# Binding a glycine-rich turn: an antibody against a DUF2188 domain

Glycine has no side chain, so a surface rich in it gives a binder little to grip except backbone. That is the problem at this site on a DUF2188 domain-containing protein. A turn made of a leucine and three glycines joins two strands, with lysines, a helix and another glycine-containing loop nearby. A binder has to satisfy exposed backbone groups while finding enough nonpolar surface to bury.

Target sequence: MRKKNQHVTPALGGGWQVKGAGNAKATKVTKTQAEAINIAKSIAKNQKSELFIHNEGGRIRERNSYGNDSYPPKG

Starting antibody Fv: VH: EVQLVESGGGLVQPGGSLRLSCATSGFTFSSYAMSWVRQPPGKALEWLGFIQSGSDGPTTEYSASVKGRFSISRDNSQSILYLQMNTLRAEDSATYYCARVSTSEGAFDYWGQGTSVTVSS VL: DIVMTQSPSSLAVSAGEKVTMSCKSSQSLLAGDGKDYALAWYQQKPGQSPKLLIYWASDRYSGVPDRFTGSGSGTDFTLTINGVQAEDLAVYYCKQHYGPVTFGGGTKLELK

Structure prediction before any mutation:
């Protein structure tokens, strides 16, 4: 199974979406960004990929890597 | 106070091109994703596409019905949304609306009055 | 694409009556939180552009009278108008944003 970095972005019709990099279709659509982040963290941890969190303006505001560290990351 | 005003509609021959504008005011345009929706006379609403907020290379998405023929762009400095329509067909005849995308409502919270496009030989 | 089917296509009622109209999706609209649905209702009065009524299946948009109620789950959704008024003459559209946006065919409300 190929790793895909996960993006939390504003969704097409509103709300928030979790989307694998290069995917046309969102994995999940959520009402709040916090819910999208939780889903995206789980996917990125399972795939050992990166999580990119975008603000309402569409800009990346946060990047979290799960691919280079032992589980869990040191505090 | 939030206002969206479409313009640029008219009569055009099949195969022709037309550019629609959506002038906006009353909100911080660059912070909102925007959408175009059309409605043929007496018919249902049809979503056309979406452009993300932001200034540099914003992501666009299109419905299958217009992908490759229509292009959405924005000028954040003038607060104007655009729809470039190429290779127009009779079935593109409709009223065209711009709409603001609300992330919190998950919906289109403000719509313009629409501009009419008629594709006829 | 997710197909949205509205019924009935039109109906006529007297002022003060309760109206119920249906919107069905070809797949679940359940959002990732397991509780909210990616569905909205719009009202379009004759000669006007659409206006948002209901979002996330059941939340009323600001300024919408409380006689408008959205409900439903999964694939089956309902807009209810409890005590229809003359200004409610319109076509009502449901819309999903679980995937690429699609609208239903509309339900036209007429007053007797």
């Amino acid at each position: 199974m190929r790793k895909k970095n996960q993006h939390v972005t504003p969704a097409l019709g509103g709300g928030w979406q979790v989307k694998g990099a290069g995917n046309a279709k969102a994995t999940k659509v959520t009402k709040t960004q916090a819910e999208a982040i939780n889903i995206a963290k789980s996917i990125a941890k399972n795939q050992k990929s990166e999580l990119f969190i975008h603000n309402e303006g569409g800009r990346i505001r946060e990047r979290n890597s799960y691919g280079n560290d032992s589980y869990p990351p040191k505090g | 106070e939030v206002q969206l005003v479409e313009s640029g509609g008219g009569l055009v021959q099949p195969g022709g091109s037309l550019r629609l504008s959506c002038a906006t005011s009353g909100f911080t345009f660059s912070s909102y994703a925007m959408s175009w929706v059309r409605q043929p006379p007496g018919k249902a609403l049809e979503w056309l596409g979406f452009i993300q907020s932001g200034s540099d290379g914003p992501t666009t998405e299109y419905s299958a019905s217009v992908k490759g023929r229509f292009s959405i762009s924005r000028d954040n400095s003038q607060s104007i949304l655009y729809l470039q329509m190429n290779t127009l067909r009779a079935e593109d005849s409709a009223t065209y609306y711009c709409a603001r995308v609300s992330t919190s409502e998950g919906a289109f919270d403000y719509w313009g009055q629409g501009t009419s496009v008629t594709v006829s030989s | 694409d997710i197909v949205m089917t509205q019924s009935p296509s039109s109906l006529a009622v007297s002022a003060g009556e309760k109206v119920t109209m249906s919107c069905k999706s070809s797949q679940s609209l359940l959002a990732g939180d397991g509780k909210d649905y990616a569905l909205a209702w719009y009202q379009q009065k004759p000669g006007q552009s659409p206006k948002l009524l209901i979002y996330w299946a059941s939340d009323r948009y600001s300024g919408v009278p409380d006689r408008f109620t959205g409900s439903g789950s999964g694939t089956d959704f309902t807009l209810t108008i409890n005590g229809v008024q003359a200004e409610d003459l319109a076509v009502y559209y449901c819309k999903q944003h679980y995937g690429p946006v699609t609208f239903g065919g509309g339900t036209k409300l007429e007053l007797k």

All structures and effects on binding here are computed, not measured, and may be mistaken. Numbering runs sequentially along each chain and follows no antibody scheme. Antibody residues are labelled VH or VL, and unlabelled residues belong to the target. Each step makes substitutions in the reference, the best design so far.

At the outset, CDR-H3 and CDR-L3 flank the Leu12–Gly15 turn. CDR-H2 reaches the Glu56–Arg59 loop, while CDR-L1 and CDR-L2 lie along Val29–Lys31.

## CDR-H3 and the glycine turn

The first step, VH G106L, is predicted to bind worse. VH Gly106 only grazes Gly13, Gly14 and Gly15, and with leucine there the complex cannot be modelled reliably. Sparse contact need not mean spare room: the two backbones may approach too closely to admit a side chain.

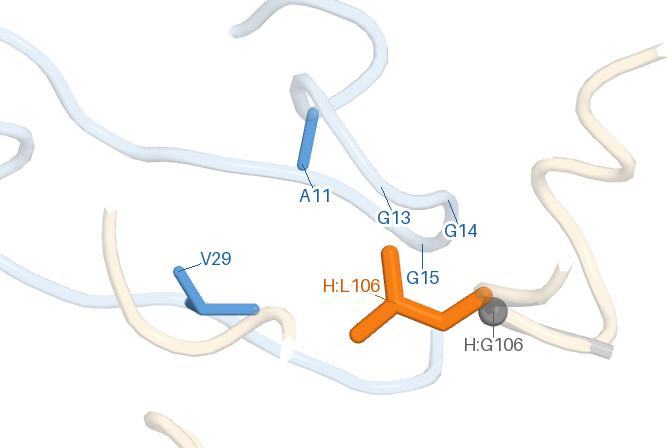
VH G106L near target Gly13, Gly14 and Gly15, with the variant laid onto the earlier pose, the old side chain in gray, the new one in orange and target residues in blue. These views use one predicted model apiece and draw its polar contacts as dashes; some don't hold up in repeat predictions, and the text doesn't count them.

With VH T103Y, predicted binding is worse. The threonine rests against Pro10, hydrogen-bonds to Glu56 and pairs its backbone with that of Gly15. The tyrosine variant yields no trustworthy structure, so we can only infer that a long, rigid ring fits this spot poorly.

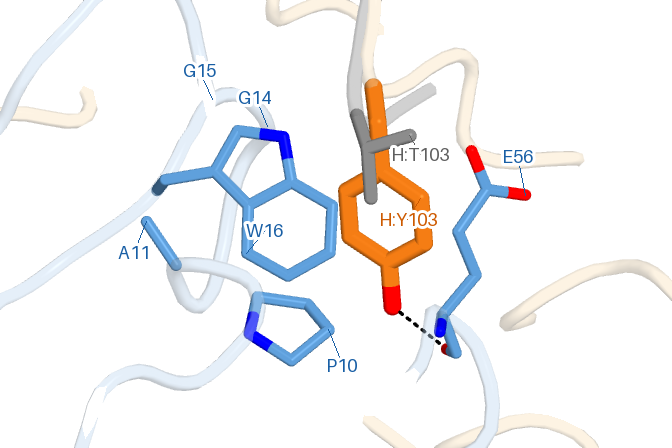
VH T103Y with target Pro10, Gly15, Trp16 and Glu56.

Next, VH T103V/G106I together with VL G32P is predicted to bind worse. Its placement is uncertain, and no single substitution can be blamed. Valine lacks threonine's hydroxyl, and isoleucine adds bulk beside the turn. Proline has no amide hydrogen and restricts the backbone, which could disturb the hydrogen bond between VL Gly32 and Val29.

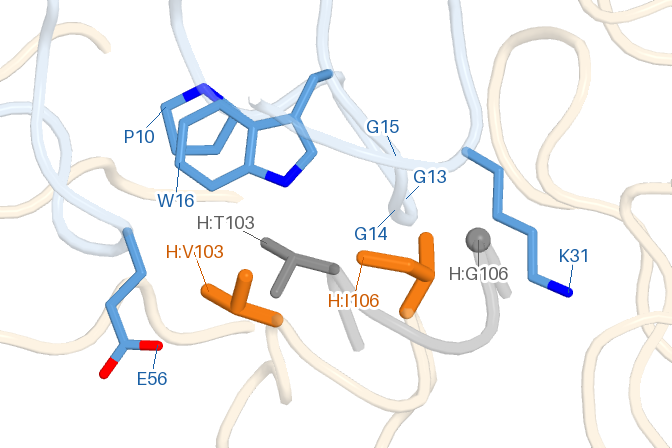
VH T103V/G106I with target Pro10, Gly13, Gly14, Gly15 and Glu56.

## The light chain along the target's strand

VL D36M gives worse predicted binding. VL Asp36 lies against Lys31 and forms a salt bridge with it, although it also sits near the like-charged Glu35. Methionine removes both the attraction and the repulsion, and leaves no dependable model. A polar partner for Lys31 may be what is missing.

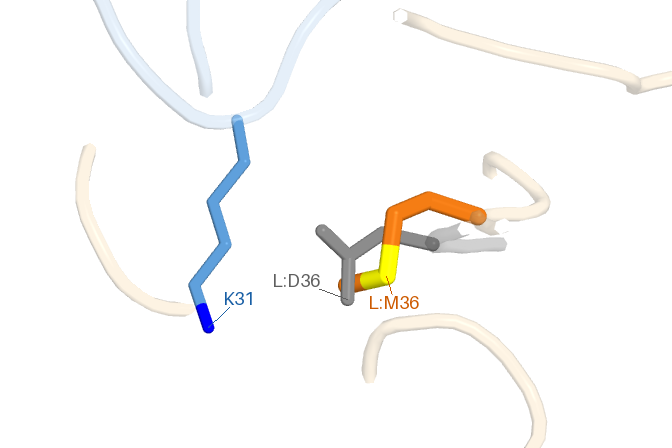
VL D36M beside target Lys31.

VL H97L is predicted to bind better and becomes the reference. The histidine contacts Gly13 and Gly14 and hydrogen-bonds to the Gly14 backbone. Leucine gives up that bond but spans Gly13 and Val29, plausibly because a nonpolar side chain suits the valine's surface.

The effects spread. VH Trp47 now meets Leu12, and VL Ile2 and VL Gln27 reach Lys25, while CDR-H2 loses contacts with Pro10, Ala11 and Gly58. The gain may therefore reflect a wider resettling as well as local packing.

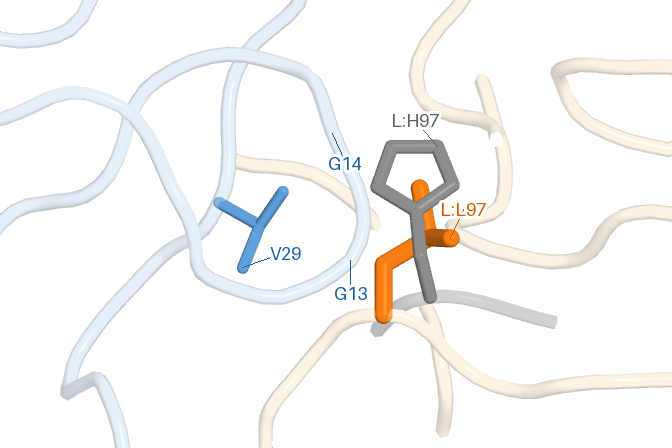
VL H97L with target Gly13, Gly14 and Val29.

The following step, VL D36W, is predicted to bind worse. Tryptophan cannot reproduce the aspartate's salt bridge to Lys31, and the model gives no clear binding geometry. As with methionine, a large, mostly nonpolar group seems a poor partner for this lysine.

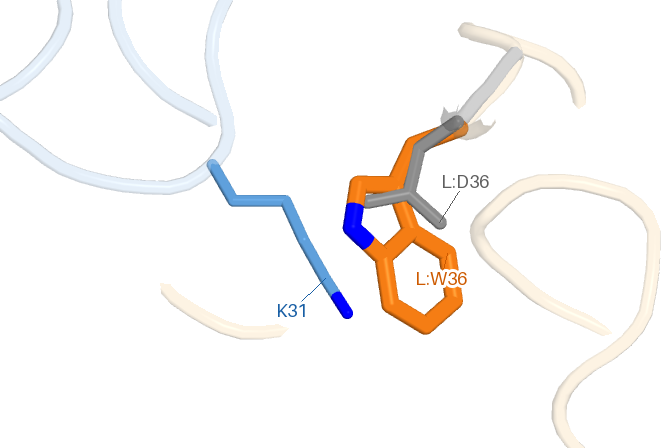
VL D36W beside target Lys31.

VL G99Y leaves predicted binding about the same, so the glycine stays. Where glycine only skims Ala24 and Lys25, tyrosine lies against both and also reaches Leu12. Meanwhile, VH hydrogen bonds rearrange: those to Glu56 are lost, and backbone pairings with Gly57 and Arg59 appear. These changes may cancel, a reminder that local packing has to be weighed against the whole interface.

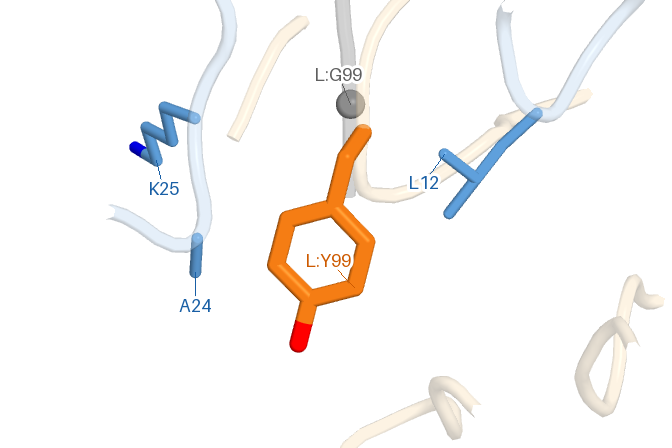
VL G99Y with target Leu12, Ala24 and Lys25.

## The flanks: CDR-H1, CDR-H2 and CDR-L1

For VH S31K, the prediction is essentially unchanged, and the substitution is not kept. Serine and lysine alike make only marginal contact with Glu56. An opposite charge in the neighbourhood evidently does not guarantee a salt bridge.

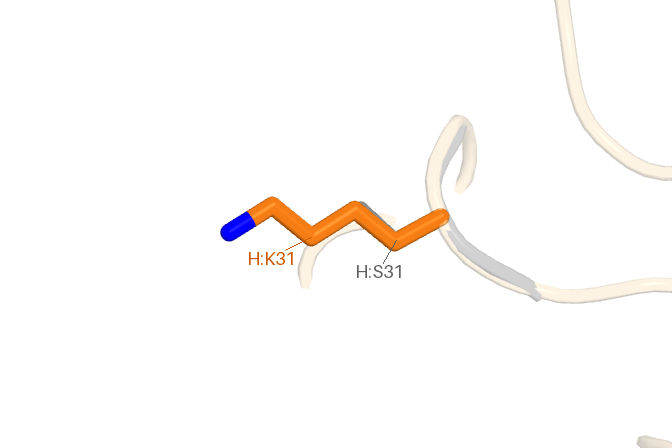
VH S31K, with no target residue close enough to be drawn.

Combining VH Q52G with VL D36S is predicted to bind better, and both enter the reference. VH Gln52 leans on Gly58, whereas the glycine that replaces it just brushes Gly57. VL Ser36 exchanges the salt bridge to Lys31 for a hydrogen bond.

Neither substitution is tried alone, so the credit cannot be divided. Still, the salt bridge is dispensable in this setting. Aspartate and serine are both small and polar, which may be what separates them from methionine and tryptophan here.

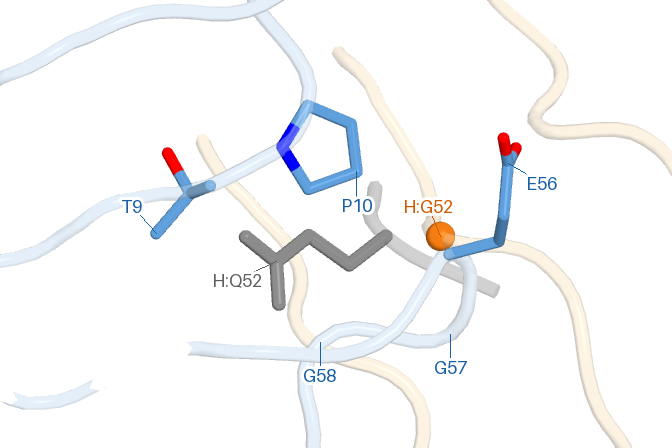
VH Q52G with target Pro10, Glu56, Gly57 and Gly58.

Predicted binding is worse for VL D33R/A38S. Arginine removes the like-charge pairing of VL Asp33 with Glu35 and reaches Ile39, but it hydrogen-bonds to Glu35 through its backbone and forms no salt bridge. Serine loses the contact that VL Ala38 makes with Val29.

The antibody also shifts. VH Phe50 and VH Val101 move onto Gly13, VH Trp47 and VH Glu61 leave Leu12, and VH Ala107 loses its backbone bond to Gly13. Either substitution could be responsible.

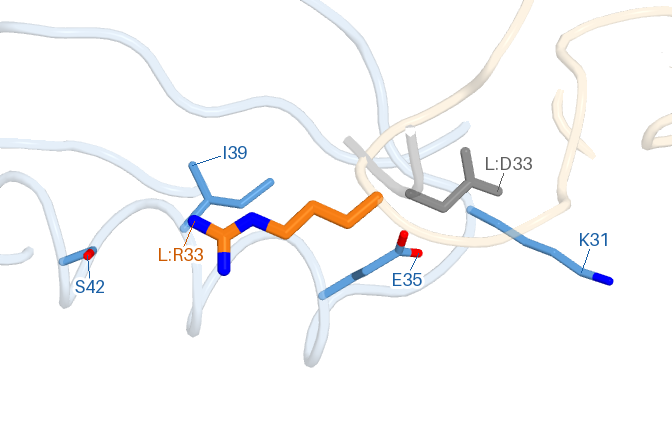
VL D33R with target Lys31, Glu35, Ile39 and Ser42.

## The heavy chain and CDR-L3 around the turn

VH T103L is predicted to bind better and is carried forward. In the current reference, the threonine's only steady contact is its backbone bond to Gly15. Leucine keeps that bond and adds packing against Pro10, Trp16 and Glu56.

The proline and tryptophan rings offer nonpolar surface that leucine is well shaped to cover. The earlier tyrosine, tried in a different background, suggests that fit matters more than size. Valine came with other substitutions and says little about this position.

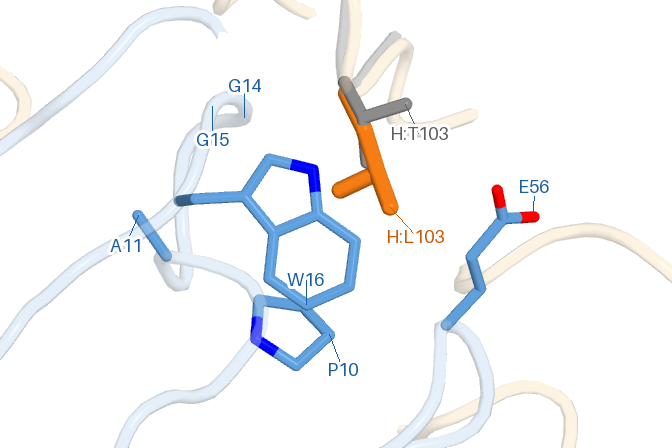
VH T103L with target Pro10, Gly15, Trp16 and Glu56.

The step to VH A33N is predicted to bind worse. Alanine makes no lasting target contact, while asparagine touches Leu12 and hydrogen-bonds to the backbones of Ala11 and Leu12. However, VH Trp47 and VH Glu61 lose Leu12, VH Ser53 loses its bond to Gly57, and VH Phe50 and VH Val101 again meet Gly13. The new bonds appear to come at the cost of a better arrangement around the turn.

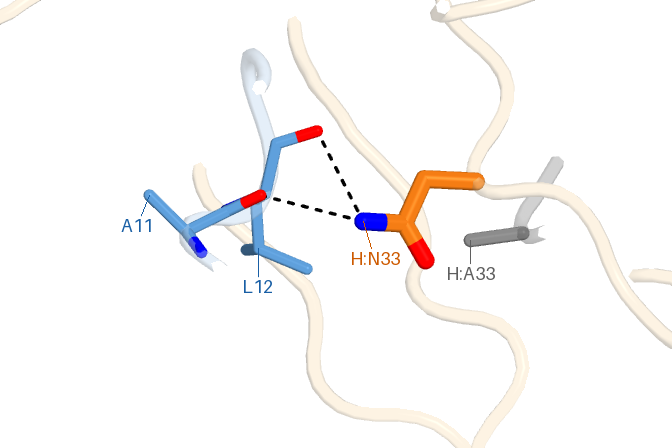
VH A33N with target Ala11 and Leu12.

VH G106S makes predicted binding far worse. In place of glycine's light touch, serine presses against Gly14 and hydrogen-bonds to the Gly15 backbone. The antibody moves, giving up the Leu12 contacts of VH Trp47 and VH Glu61 and the bond from VH Ala107 to Gly13. Taken with the leucine result, this suggests that even a small side chain pushes the two loops out of register.

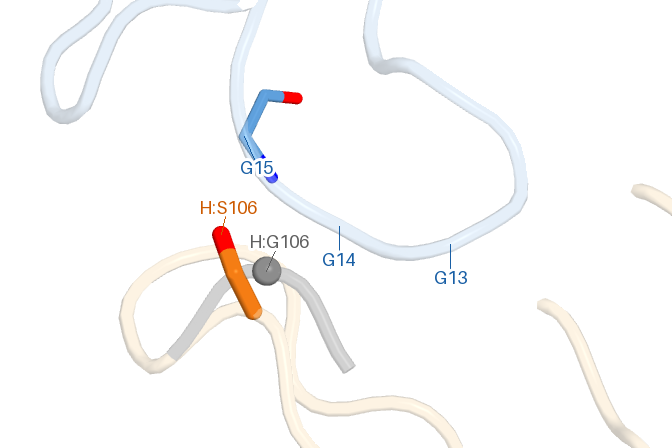
VH G106S with target Gly13, Gly14 and Gly15.

VH G57D with VL Y98T/P100L is predicted to bind far worse. None of the new residues holds a steady target contact. VH Gly57 and VL Pro100 have only slight contacts to lose, but VL Tyr98 covers Ala26, Lys28 and Val29 and hydrogen-bonds to the backbones of Ala26 and Val29.

Losing the tyrosine is thus the likeliest cause, though this step does not isolate it. The binding position shifts too, taking VH Trp47 off Leu12 and both VH Ala107 and VH Phe108 off Gly13.

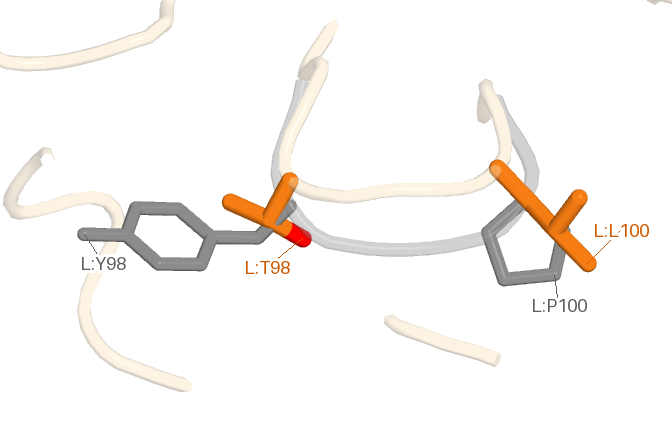
VL Y98T/P100L, with the old binder laid onto the new pose and no target residue close enough to be drawn.

## The loops bordering the turn

VH S55G/G57N makes no appreciable difference to predicted binding, and the reference stands. Neither serine nor glycine at VH position 55 engages the target consistently. At VH position 57, asparagine stays on the fringe of Arg59, just as glycine does.

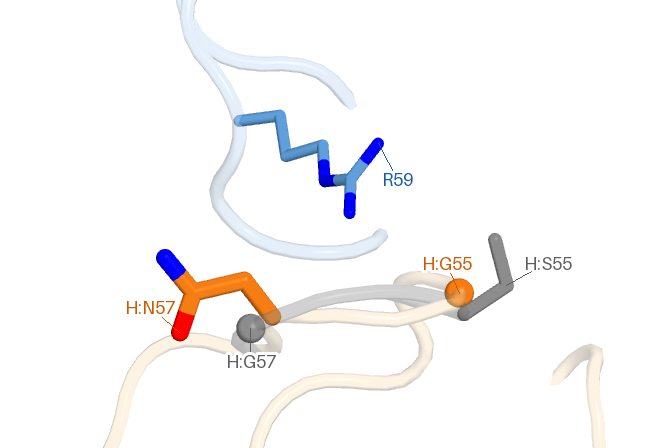
VH S55G/G57N near target Arg59.

With VL G32L, the design is predicted to bind far worse. Leucine preserves glycine's backbone bond to Val29 and adds contacts with Lys28, Val29, Thr30 and Ile39. Yet VL Ile2 loses Lys25, VL Ala38 loses Val29, and VL Tyr98 loses its backbone bond to Ala26. The added bulk probably wedges the light chain away from its other holds on this strand.

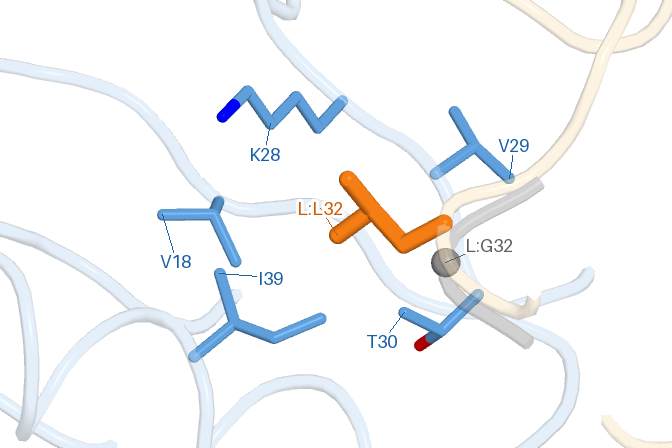
VL G32L with target Lys28, Val29, Thr30 and Ile39.

VH A33N/G57N together with VL P100D is predicted to bind better and becomes the reference. VH Asn33 now hydrogen-bonds to the Glu56 backbone, where alanine has no steady contact. VH Asn57 turns a glancing contact with Arg59 into a hydrogen bond through its own backbone. VL Asp100 stays peripheral like the proline, skimming Leu12 and Ala24. VH Ser53 loses its bond to Gly57.

VH A33N alone is predicted to hurt, but there it points at the turn and Leu12 contacts are lost. Here it has a different partner and those contacts survive. VH G57N earlier belongs to a neutral pair, and VL P100D is never tried alone, so the gain can be assigned only to the combination.

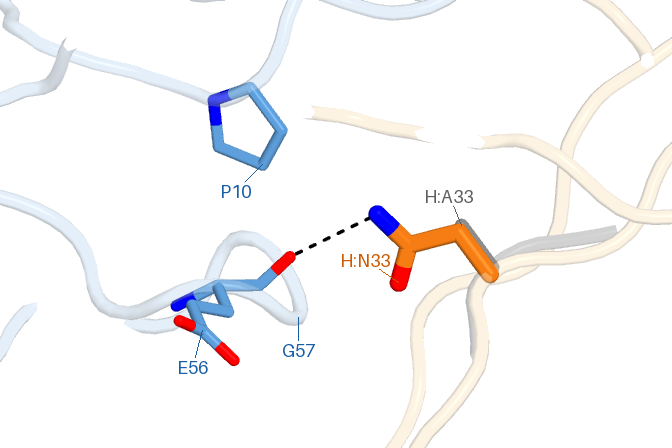
VH A33N with target Pro10, Glu56 and Gly57.

## The whole interface

This last reference is the best design overall, carrying VH A33N/Q52G/G57N/T103L and VL D36S/H97L/P100D. Its interface is modelled with confidence, and it is predicted to bind far better than the starting antibody.

Final antibody Fv: VH: EVQLVESGGGLVQPGGSLRLSCATSGFTFSSYNMSWVRQPPGKALEWLGFIGSGSDNPTTEYSASVKGRFSISRDNSQSILYLQMNTLRAEDSATYYCARVSLSEGAFDYWGQGTSVTVSS VL: DIVMTQSPSSLAVSAGEKVTMSCKSSQSLLAGDGKSYALAWYQQKPGQSPKLLIYWASDRYSGVPDRFTGSGSGTDFTLTINGVQAEDLAVYYCKQLYGDVTFGGGTKLELK

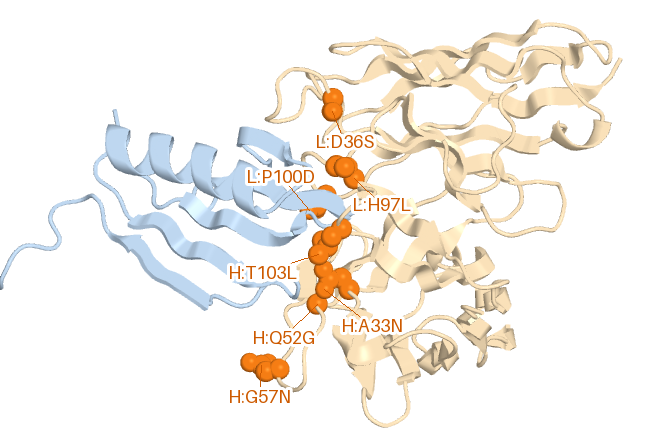
The final complex, with the target in pale blue, the antibody in pale orange and side chains that differ from the start as orange spheres.

The predictions favor a binder that holds the turn closely. VH Trp47, VH Phe50, VH Glu61 and VL Val101 surround Leu12, while VH Ala107 and VL Lys95 hydrogen-bond to the Gly13 backbone. On either side, medium-sized aliphatic side chains suit the nonpolar patches: leucine at VH 103 for Pro10 and Trp16, and leucine at VL 97 for Gly13 and Val29.

Along the strand, the favored designs keep aromatic cover from VL Tyr98 and VL Trp56, with a small polar residue at VL 36 for Lys31. The Glu56–Arg59 loop is held mainly by hydrogen bonds involving backbone, and the asparagines at VH 33 and VH 57 are favored only as part of their combination.

The predictions argue for keeping glycine at VH 106 and VL 32, and against tyrosine at VH 103 or bulky nonpolar residues at VL 36. Above all, they disfavor new contacts that cost the existing hold on Leu12, the Gly13 backbone or the stretch from Ala26 to Val29.